# Swapping side chains on a minibinder for a tail fiber-like repeat protein

The target is a tail fiber-like repeat protein from Eubacteriales, possibly just one domain of it.

Target sequence: MNQETIKVGDKTYNIANGSCSLHLSNGETATVAIIIGSNMINDIHKNLSENSTITKYTADGVEEWQRGDLVYTGEVKLKSDFPVRIEQKQTGTDDEGKPVYSNVEALEDVVIVEYRTPNIQDKIQSQAEEIKSLRATVDTLILSGLEG

Starting binder: SLSKEQARGFREIARKFGADLGEEQEEALDALEAGDEENPAAKRYSREEFAREFMRPLFRALQ

Computed backbone of the complex, before any changes:
Amino acid sequence: MNQETIKVGDKTYNIANGSCSLHLSNGETATVAIIIGSNMINDIHKNLSENSTITKYTADGVEEWQRGDLVYTGEVKLKSDFPVRIEQKQTGTDDEGKPVYSNVEALEDVVIVEYRTPNIQDKIQSQAEEIKSLRATVDTLILSGLEG
Amino acid sequence: SLSKEQARGFREIARKFGADLGEEQEEALDALEAGDEENPAAKRYSREEFAREFMRPLFRALQ
């Protein structure tokens, strides 16, 4: 069973499926649950502190997005036995010989890490206002003939 | 598509962890458990799609 992942710096981390909200750009706090595995928590924290580019992949290994404009807050929450994916496990067969499946959660220890997101709509509005101001300045300069 | 048995299993996991499913997910599970093949909610999700979408309410309940 495959996990979603993020790459930060030279490290790729498995994450709890569905835990990543780092695609947000609405000025809110965003999080992701990193499966600790064989990593040390202090090494994860240091790597996130030192590397701003984050690349997110689907559980099938396909790049979803990449960004470098998130701000790591440094907050880290440890959670034990956290559900990171749902697996289907054959539990038997029915009277017709067909397999019977149950859903089983896979549990792992994770750290939930926190970022601040930019507000893209505020950026778009600010840039639109700057373009208007620049156009007004250029129009004034053209009209004046620049000869003072 | 999801089986009736899998629909029951997802509801049991949601109960175990206190996850609140959305109305569309609840409708799908209700239709599947009832065997209501004429209800379009019974075909709303593929097996893989539901497993992915289920993780969000589960994570929300546990974070």

All structures and outcomes here are a model's predictions, unverified by experiment.

## E5A and F59R

What do alanine in the binder's helix 1 and arginine in helix 3 do together? They are predicted to diminish binding against the starting design, our reference. E5 has no steady contact, while F59 rests on the target's S19, A33 and F82. Charge may suit that patch poorly, but the candidate's pose is uncertain and neither swap is isolated.

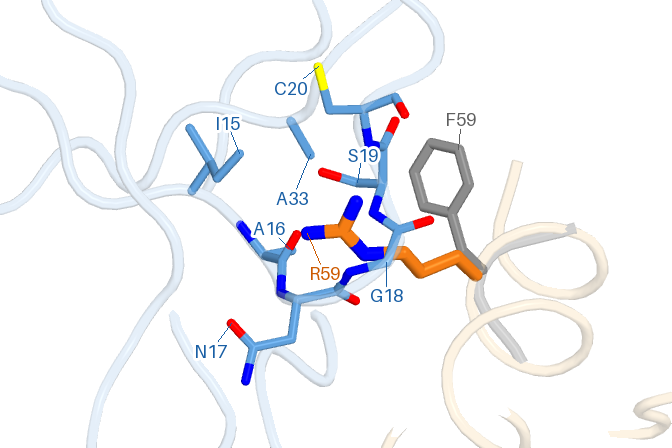
F59R near the target's G18, S19 and A33, with the old side chain gray, the new one orange and target residues blue. Each close-up shows one of several predicted models, with close polar atoms joined by dashes; only those that persist from model to model count as bonds in the text.

## E49L

Does trading an acid for leucine in helix 3 matter? E49L is predicted to diminish binding, leaving no reliable pose. E49 has no steady grip on the target, so contacts don't explain this.

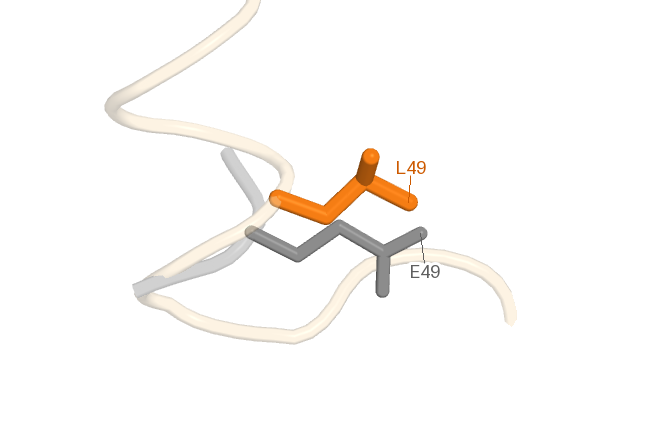
E49L, with no target residue close enough to draw.

## L62K

How does lysine fare near the binder's C-terminus? L62K is predicted to diminish binding, and the model cannot place the candidate confidently. L62 lies against the target's F82 and P83, nonpolar rings that probably offer a charge little.

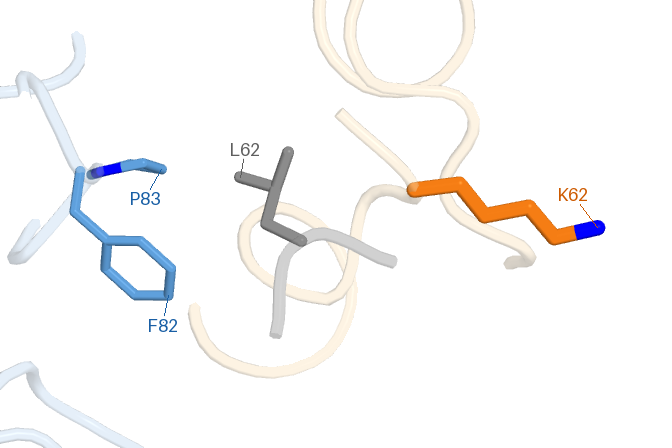
L62K beside the target's F82 and P83.

## F10I and I13T

What about two smaller side chains in helix 1? Together they are predicted to diminish binding, with no dependable pose. F10 packs against the target's I86 and N103, while I13 grazes those two and E105. Lost nonpolar surface at either position could be responsible.

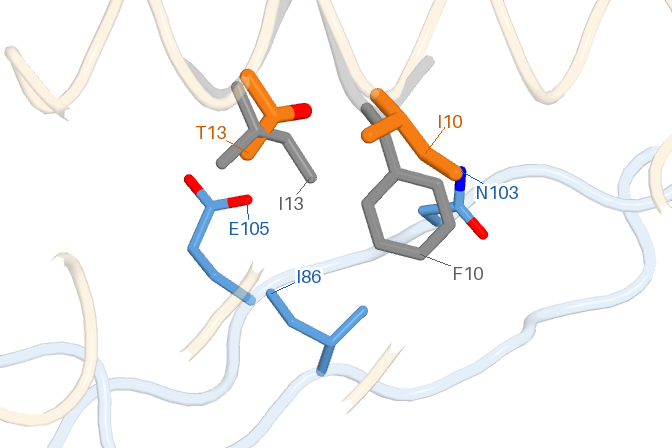
F10I and I13T with the target's I86, N103 and E105.

## F10Y and K16P

And tyrosine plus proline in the same helix? This candidate is predicted to diminish binding, and its placement is unclear. F10Y adds a hydroxyl to the ring that meets the target's I86 and N103. K16P removes a salt bridge to the target's E105 and may distort the helix. Either could matter.

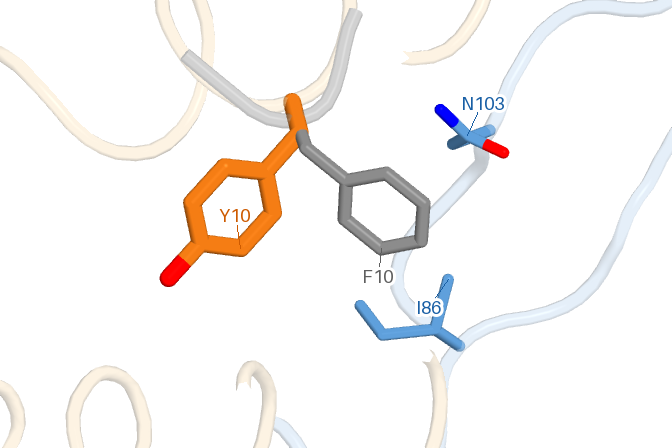
F10Y next to the target's I86 and N103.

## K16L

What if K16 alone becomes leucine? The swap is predicted to diminish binding, and no convincing pose emerges. Leucine suits helices but cannot pair with the target's E105, suggesting that positive charge is useful here.

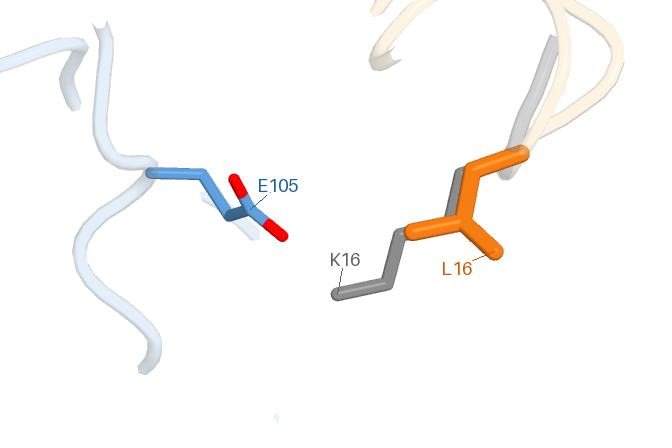
K16L near the target's E105.

## Q6E and R47F

How do an acid in helix 1 and a ring in helix 3 combine? They are predicted to diminish binding. In the reference, Q6 makes a backbone hydrogen bond with the target's N103, and R47 leans on its Q88. Both swaps make the binder more negative near these polar residues, but with the pose unresolved, the cause is unclear.

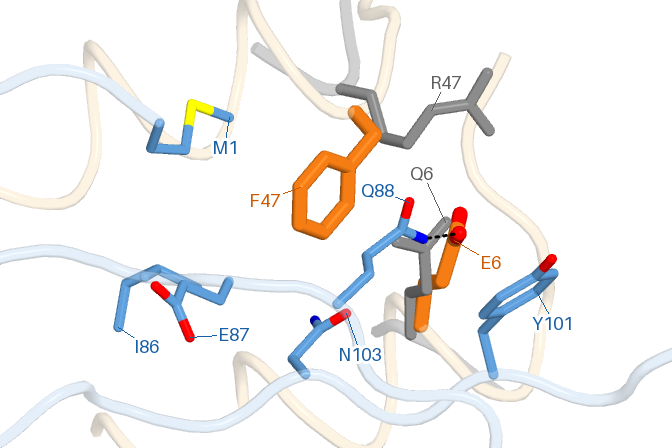
Q6E and R47F among the target's I86, Q88, Y101 and N103.

## I13W and F17K

What happens with tryptophan and lysine one helical turn apart? The pair is predicted to diminish binding, without a trustworthy pose. I13 only brushes the target, and F17 rests on the target's E105. Lysine could in principle complement that acid, while tryptophan may crowd the interface, but their effects cannot be separated.

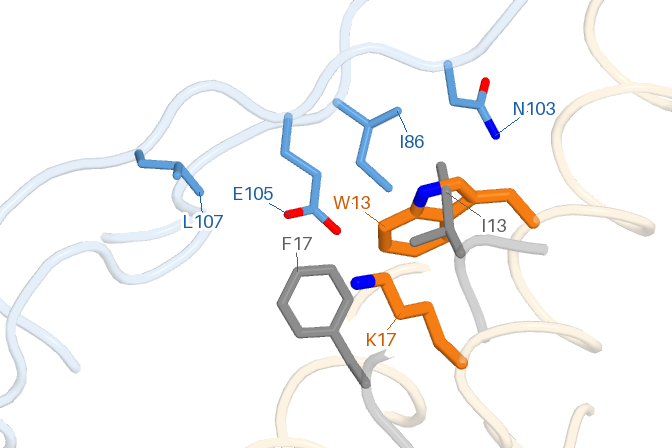
I13W and F17K with the target's I86, N103, E105 and L107.

## L62I

Does replacing leucine with its isomer register? L62I is predicted to diminish binding, and the docking becomes uncertain. Both side chains are nonpolar, so the fit against the target's F82 and P83 may depend on shape.

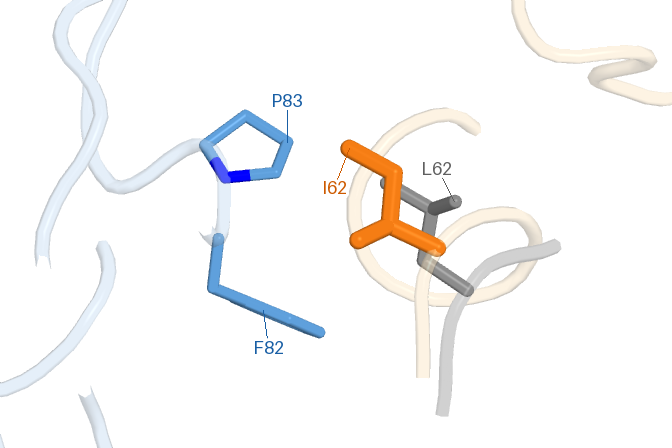
L62I beside the target's F82 and P83.

## R56A and L62F

What comes of shrinking one helix 3 residue and enlarging another? The combination is predicted to diminish binding and yields no firm pose. R56 only skims the target's G18, while L62 sits on its F82 and P83. Phenylalanine may be too bulky there, though R56A could also contribute.

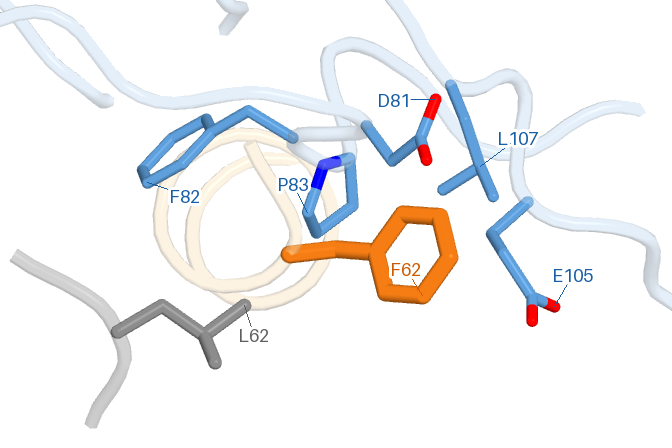
L62F near the target's D81, F82 and P83.

## F59Y

How much does one hydroxyl change? F59Y is predicted to diminish binding in this reference, leaving the pose in doubt. Tyrosine keeps the ring that covers the target's S19, A33 and F82, so the known contacts offer no clear explanation.

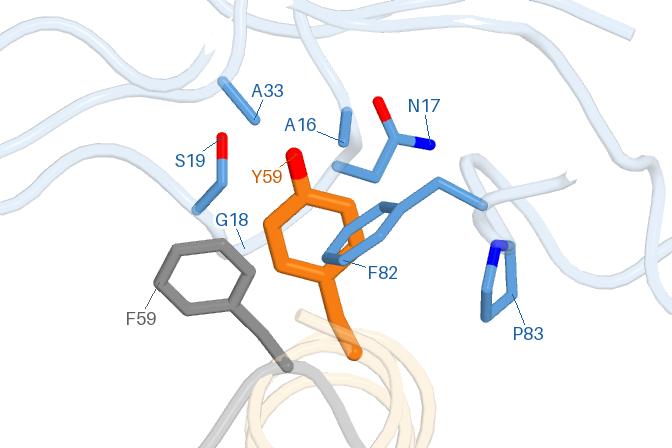
F59Y with the target's G18, S19, A33 and F82.

## F10K

Can lysine stand in for a helix 1 aromatic? F10K is predicted to diminish binding, with no settled pose. F10 covers the target's I86 and N103, and a flexible, charged chain is probably a poor partner for the greasy I86.

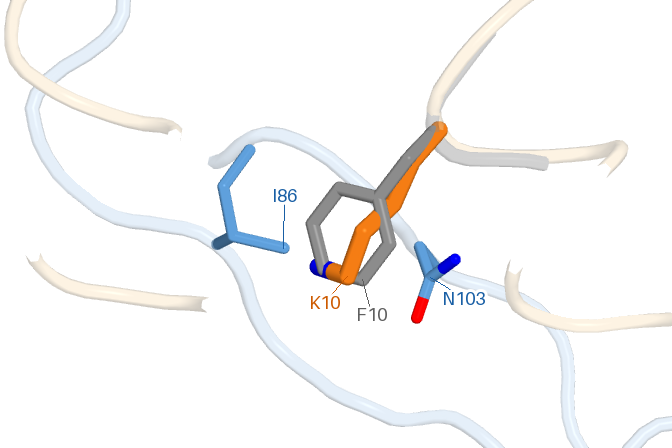
F10K next to the target's I86 and N103.

## F17R

What does arginine do at position 17 of helix 1? F17R is predicted to boost binding greatly, and this candidate becomes the reference. Where phenylalanine merely rests on the target's E105, arginine forms a salt bridge with it, a likely source of the gain. The binder's I13 now packs against E105 too, and its Q6 hydrogen-bonds to the target's Q88.

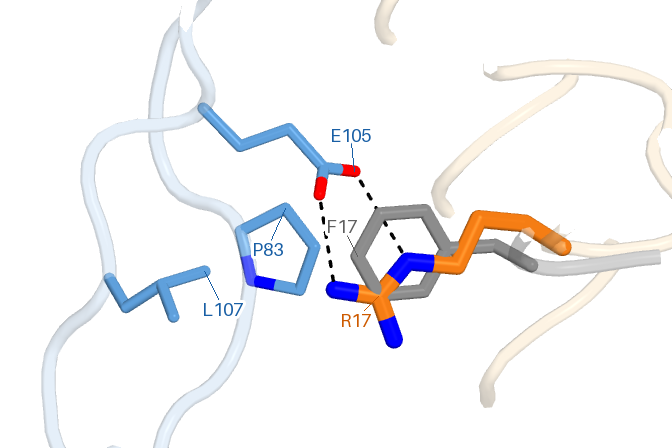
F17R with the target's P83, E105 and L107.

## A51E

What about glutamate in place of a helix 3 alanine? A51E is predicted to diminish binding. Glutamate keeps alanine's contact with the target's I86 and adds a hydrogen bond to that residue's backbone. The binder's I13 also reaches I86, while its Q6 loses the target's Y101. Partly burying a charge may cost more than the new contacts repay.

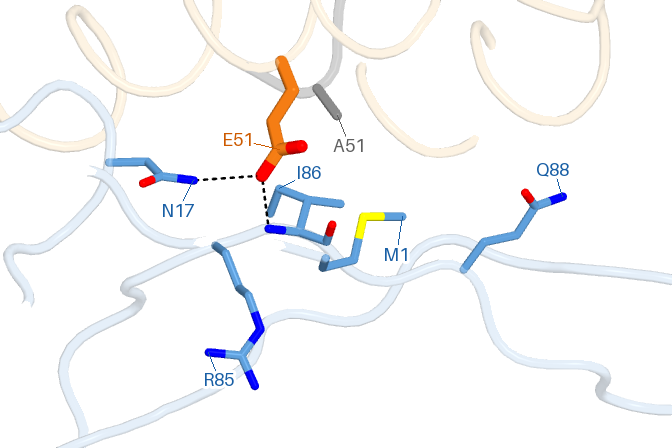
A51E among the target's N17, R85, I86 and Q88.

## M55N and L58R

How do two polar replacements in helix 3 fare? They are predicted to diminish binding sharply, and the model finds no credible pose. M55 spans the target's N17 and P83 through I86, and L58 also lies on P83. Losing this nonpolar packing is the likely problem, though each swap's share is unknown.

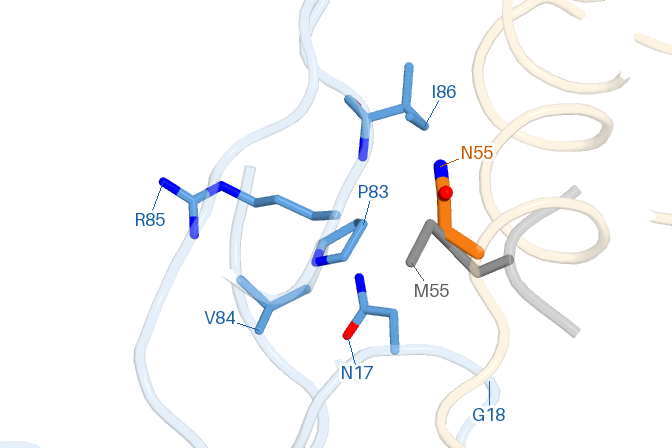
M55N near the target's N17 and P83 through I86.

## G9E

What if a helix 1 glycine becomes glutamate? G9E is predicted to boost binding and joins F17R in the reference. Glycine hardly reaches the target's N103, whereas glutamate packs against S102 and hydrogen-bonds to both, including N103's backbone. The binder's R47 gains a hydrogen bond to N103, while its Q6 lets go of the target's Q88, Y101 and N103. The new polar network apparently outweighs those losses.

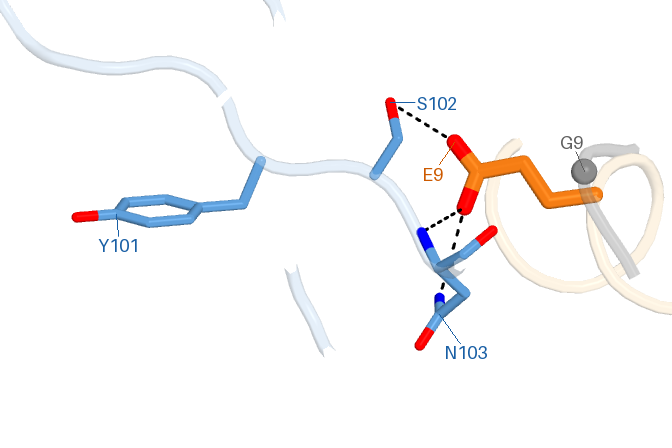
G9E beside the target's Y101, S102 and N103.

## F59Y and L62V

How does tyrosine fare in this reference, paired with valine? The two are predicted to boost binding, and both carry forward. Y59 keeps the target's S19, A33 and F82, trades I112 for G18, and hydrogen-bonds to T31. The smaller V62 still meets the target's F82 and P83. Since F59Y alone sets the starting design back, its value seems to depend on context: valine, the intervening swaps, or both.

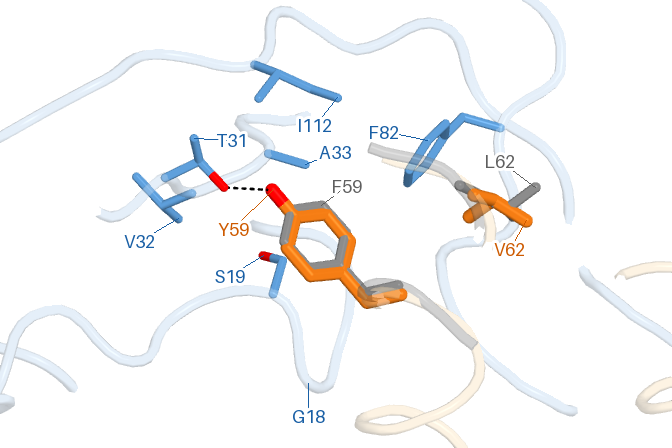
F59Y and L62V with the target's G18, S19, T31, A33 and F82.

## L58A and Y59W

What follows from a smaller residue at 58 and a larger ring at 59? This candidate is predicted to diminish binding substantially. Alanine gives up leucine's packing on the target's P83 and only grazes E105. Tryptophan keeps the target's S19, A33 and F82 and reaches I112, but loses G18 and the T31 hydrogen bond. Either swap's losses could account for the drop.

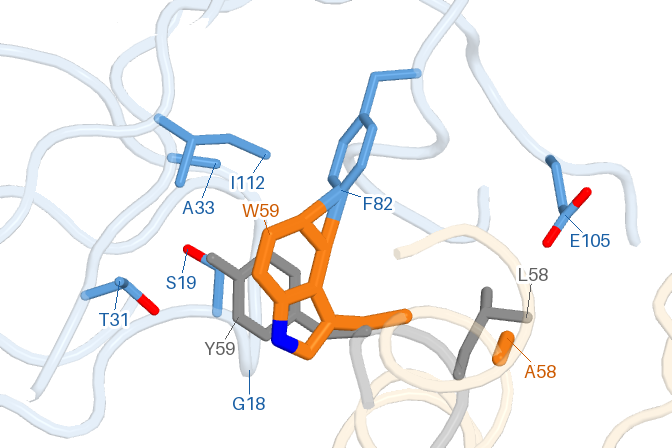
L58A and Y59W among the target's S19, T31, A33, F82 and E105.

## Y59E

And glutamate at position 59? Y59E is predicted to diminish binding heavily, leaving no clear pose. Tyrosine covers the target's G18, S19, A33 and F82 and bonds to T31. Glutamate can accept hydrogen bonds, but probably cannot replace a ring on this uncharged patch.

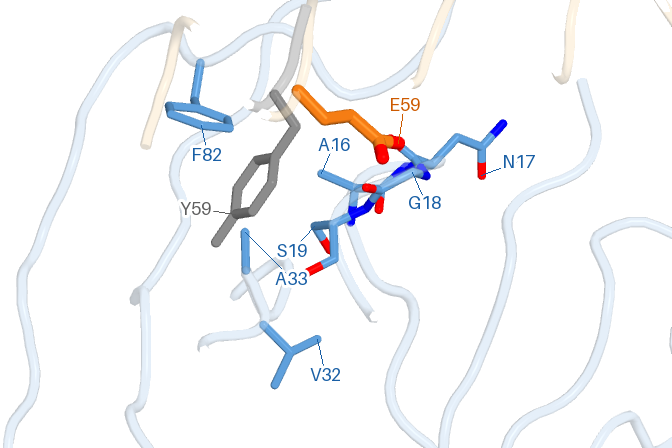
Y59E near the target's G18, S19, A33 and F82.

## What this target wants

The best design carries G9E, F17R, F59Y and L62V. Its modelled interface is confident, and it is predicted to bind far better than the start.

Final binder: SLSKEQAREFREIARKRGADLGEEQEEALDALEAGDEENPAAKRYSREEFAREFMRPLYRAVQ

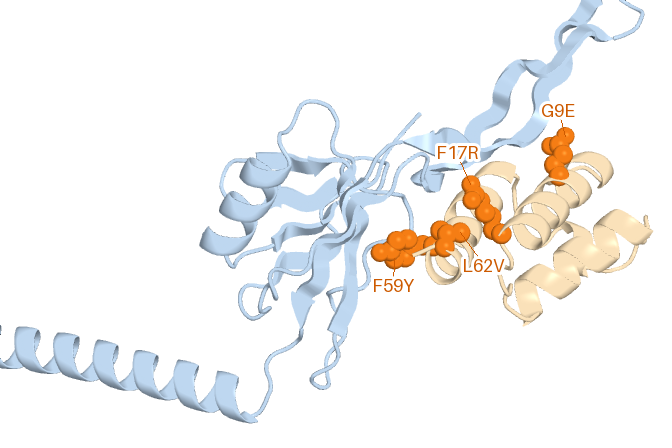
The final complex, with the target pale blue, the binder pale orange and changed side chains as orange spheres.

On helix 1, the predictions favor arginine at 17 to pair with the target's E105, and glutamate at 9 to hydrogen-bond with its S102 and N103. They support keeping the binder's K16, along with F10 against the target's I86 and I13 against V104 and E105.

On helix 3, they favor a nonpolar face of F54, M55 and L58 over the target's P83 to I86 strand, flanked by R47 bonding to the target's N103 and I86 backbone. Position 59 appears to need a ring over the target's A33 and F82, preferably tyrosine reaching T31 when combined with the other final swaps, including a compact valine at 62.

The predictions argue against charges at binder positions 10, 59 and 62, glutamate at 51, and making 55 and 58 polar together. They also counsel care with mild-looking swaps, since even L62I and E49L are expected to weaken the starting design's binding.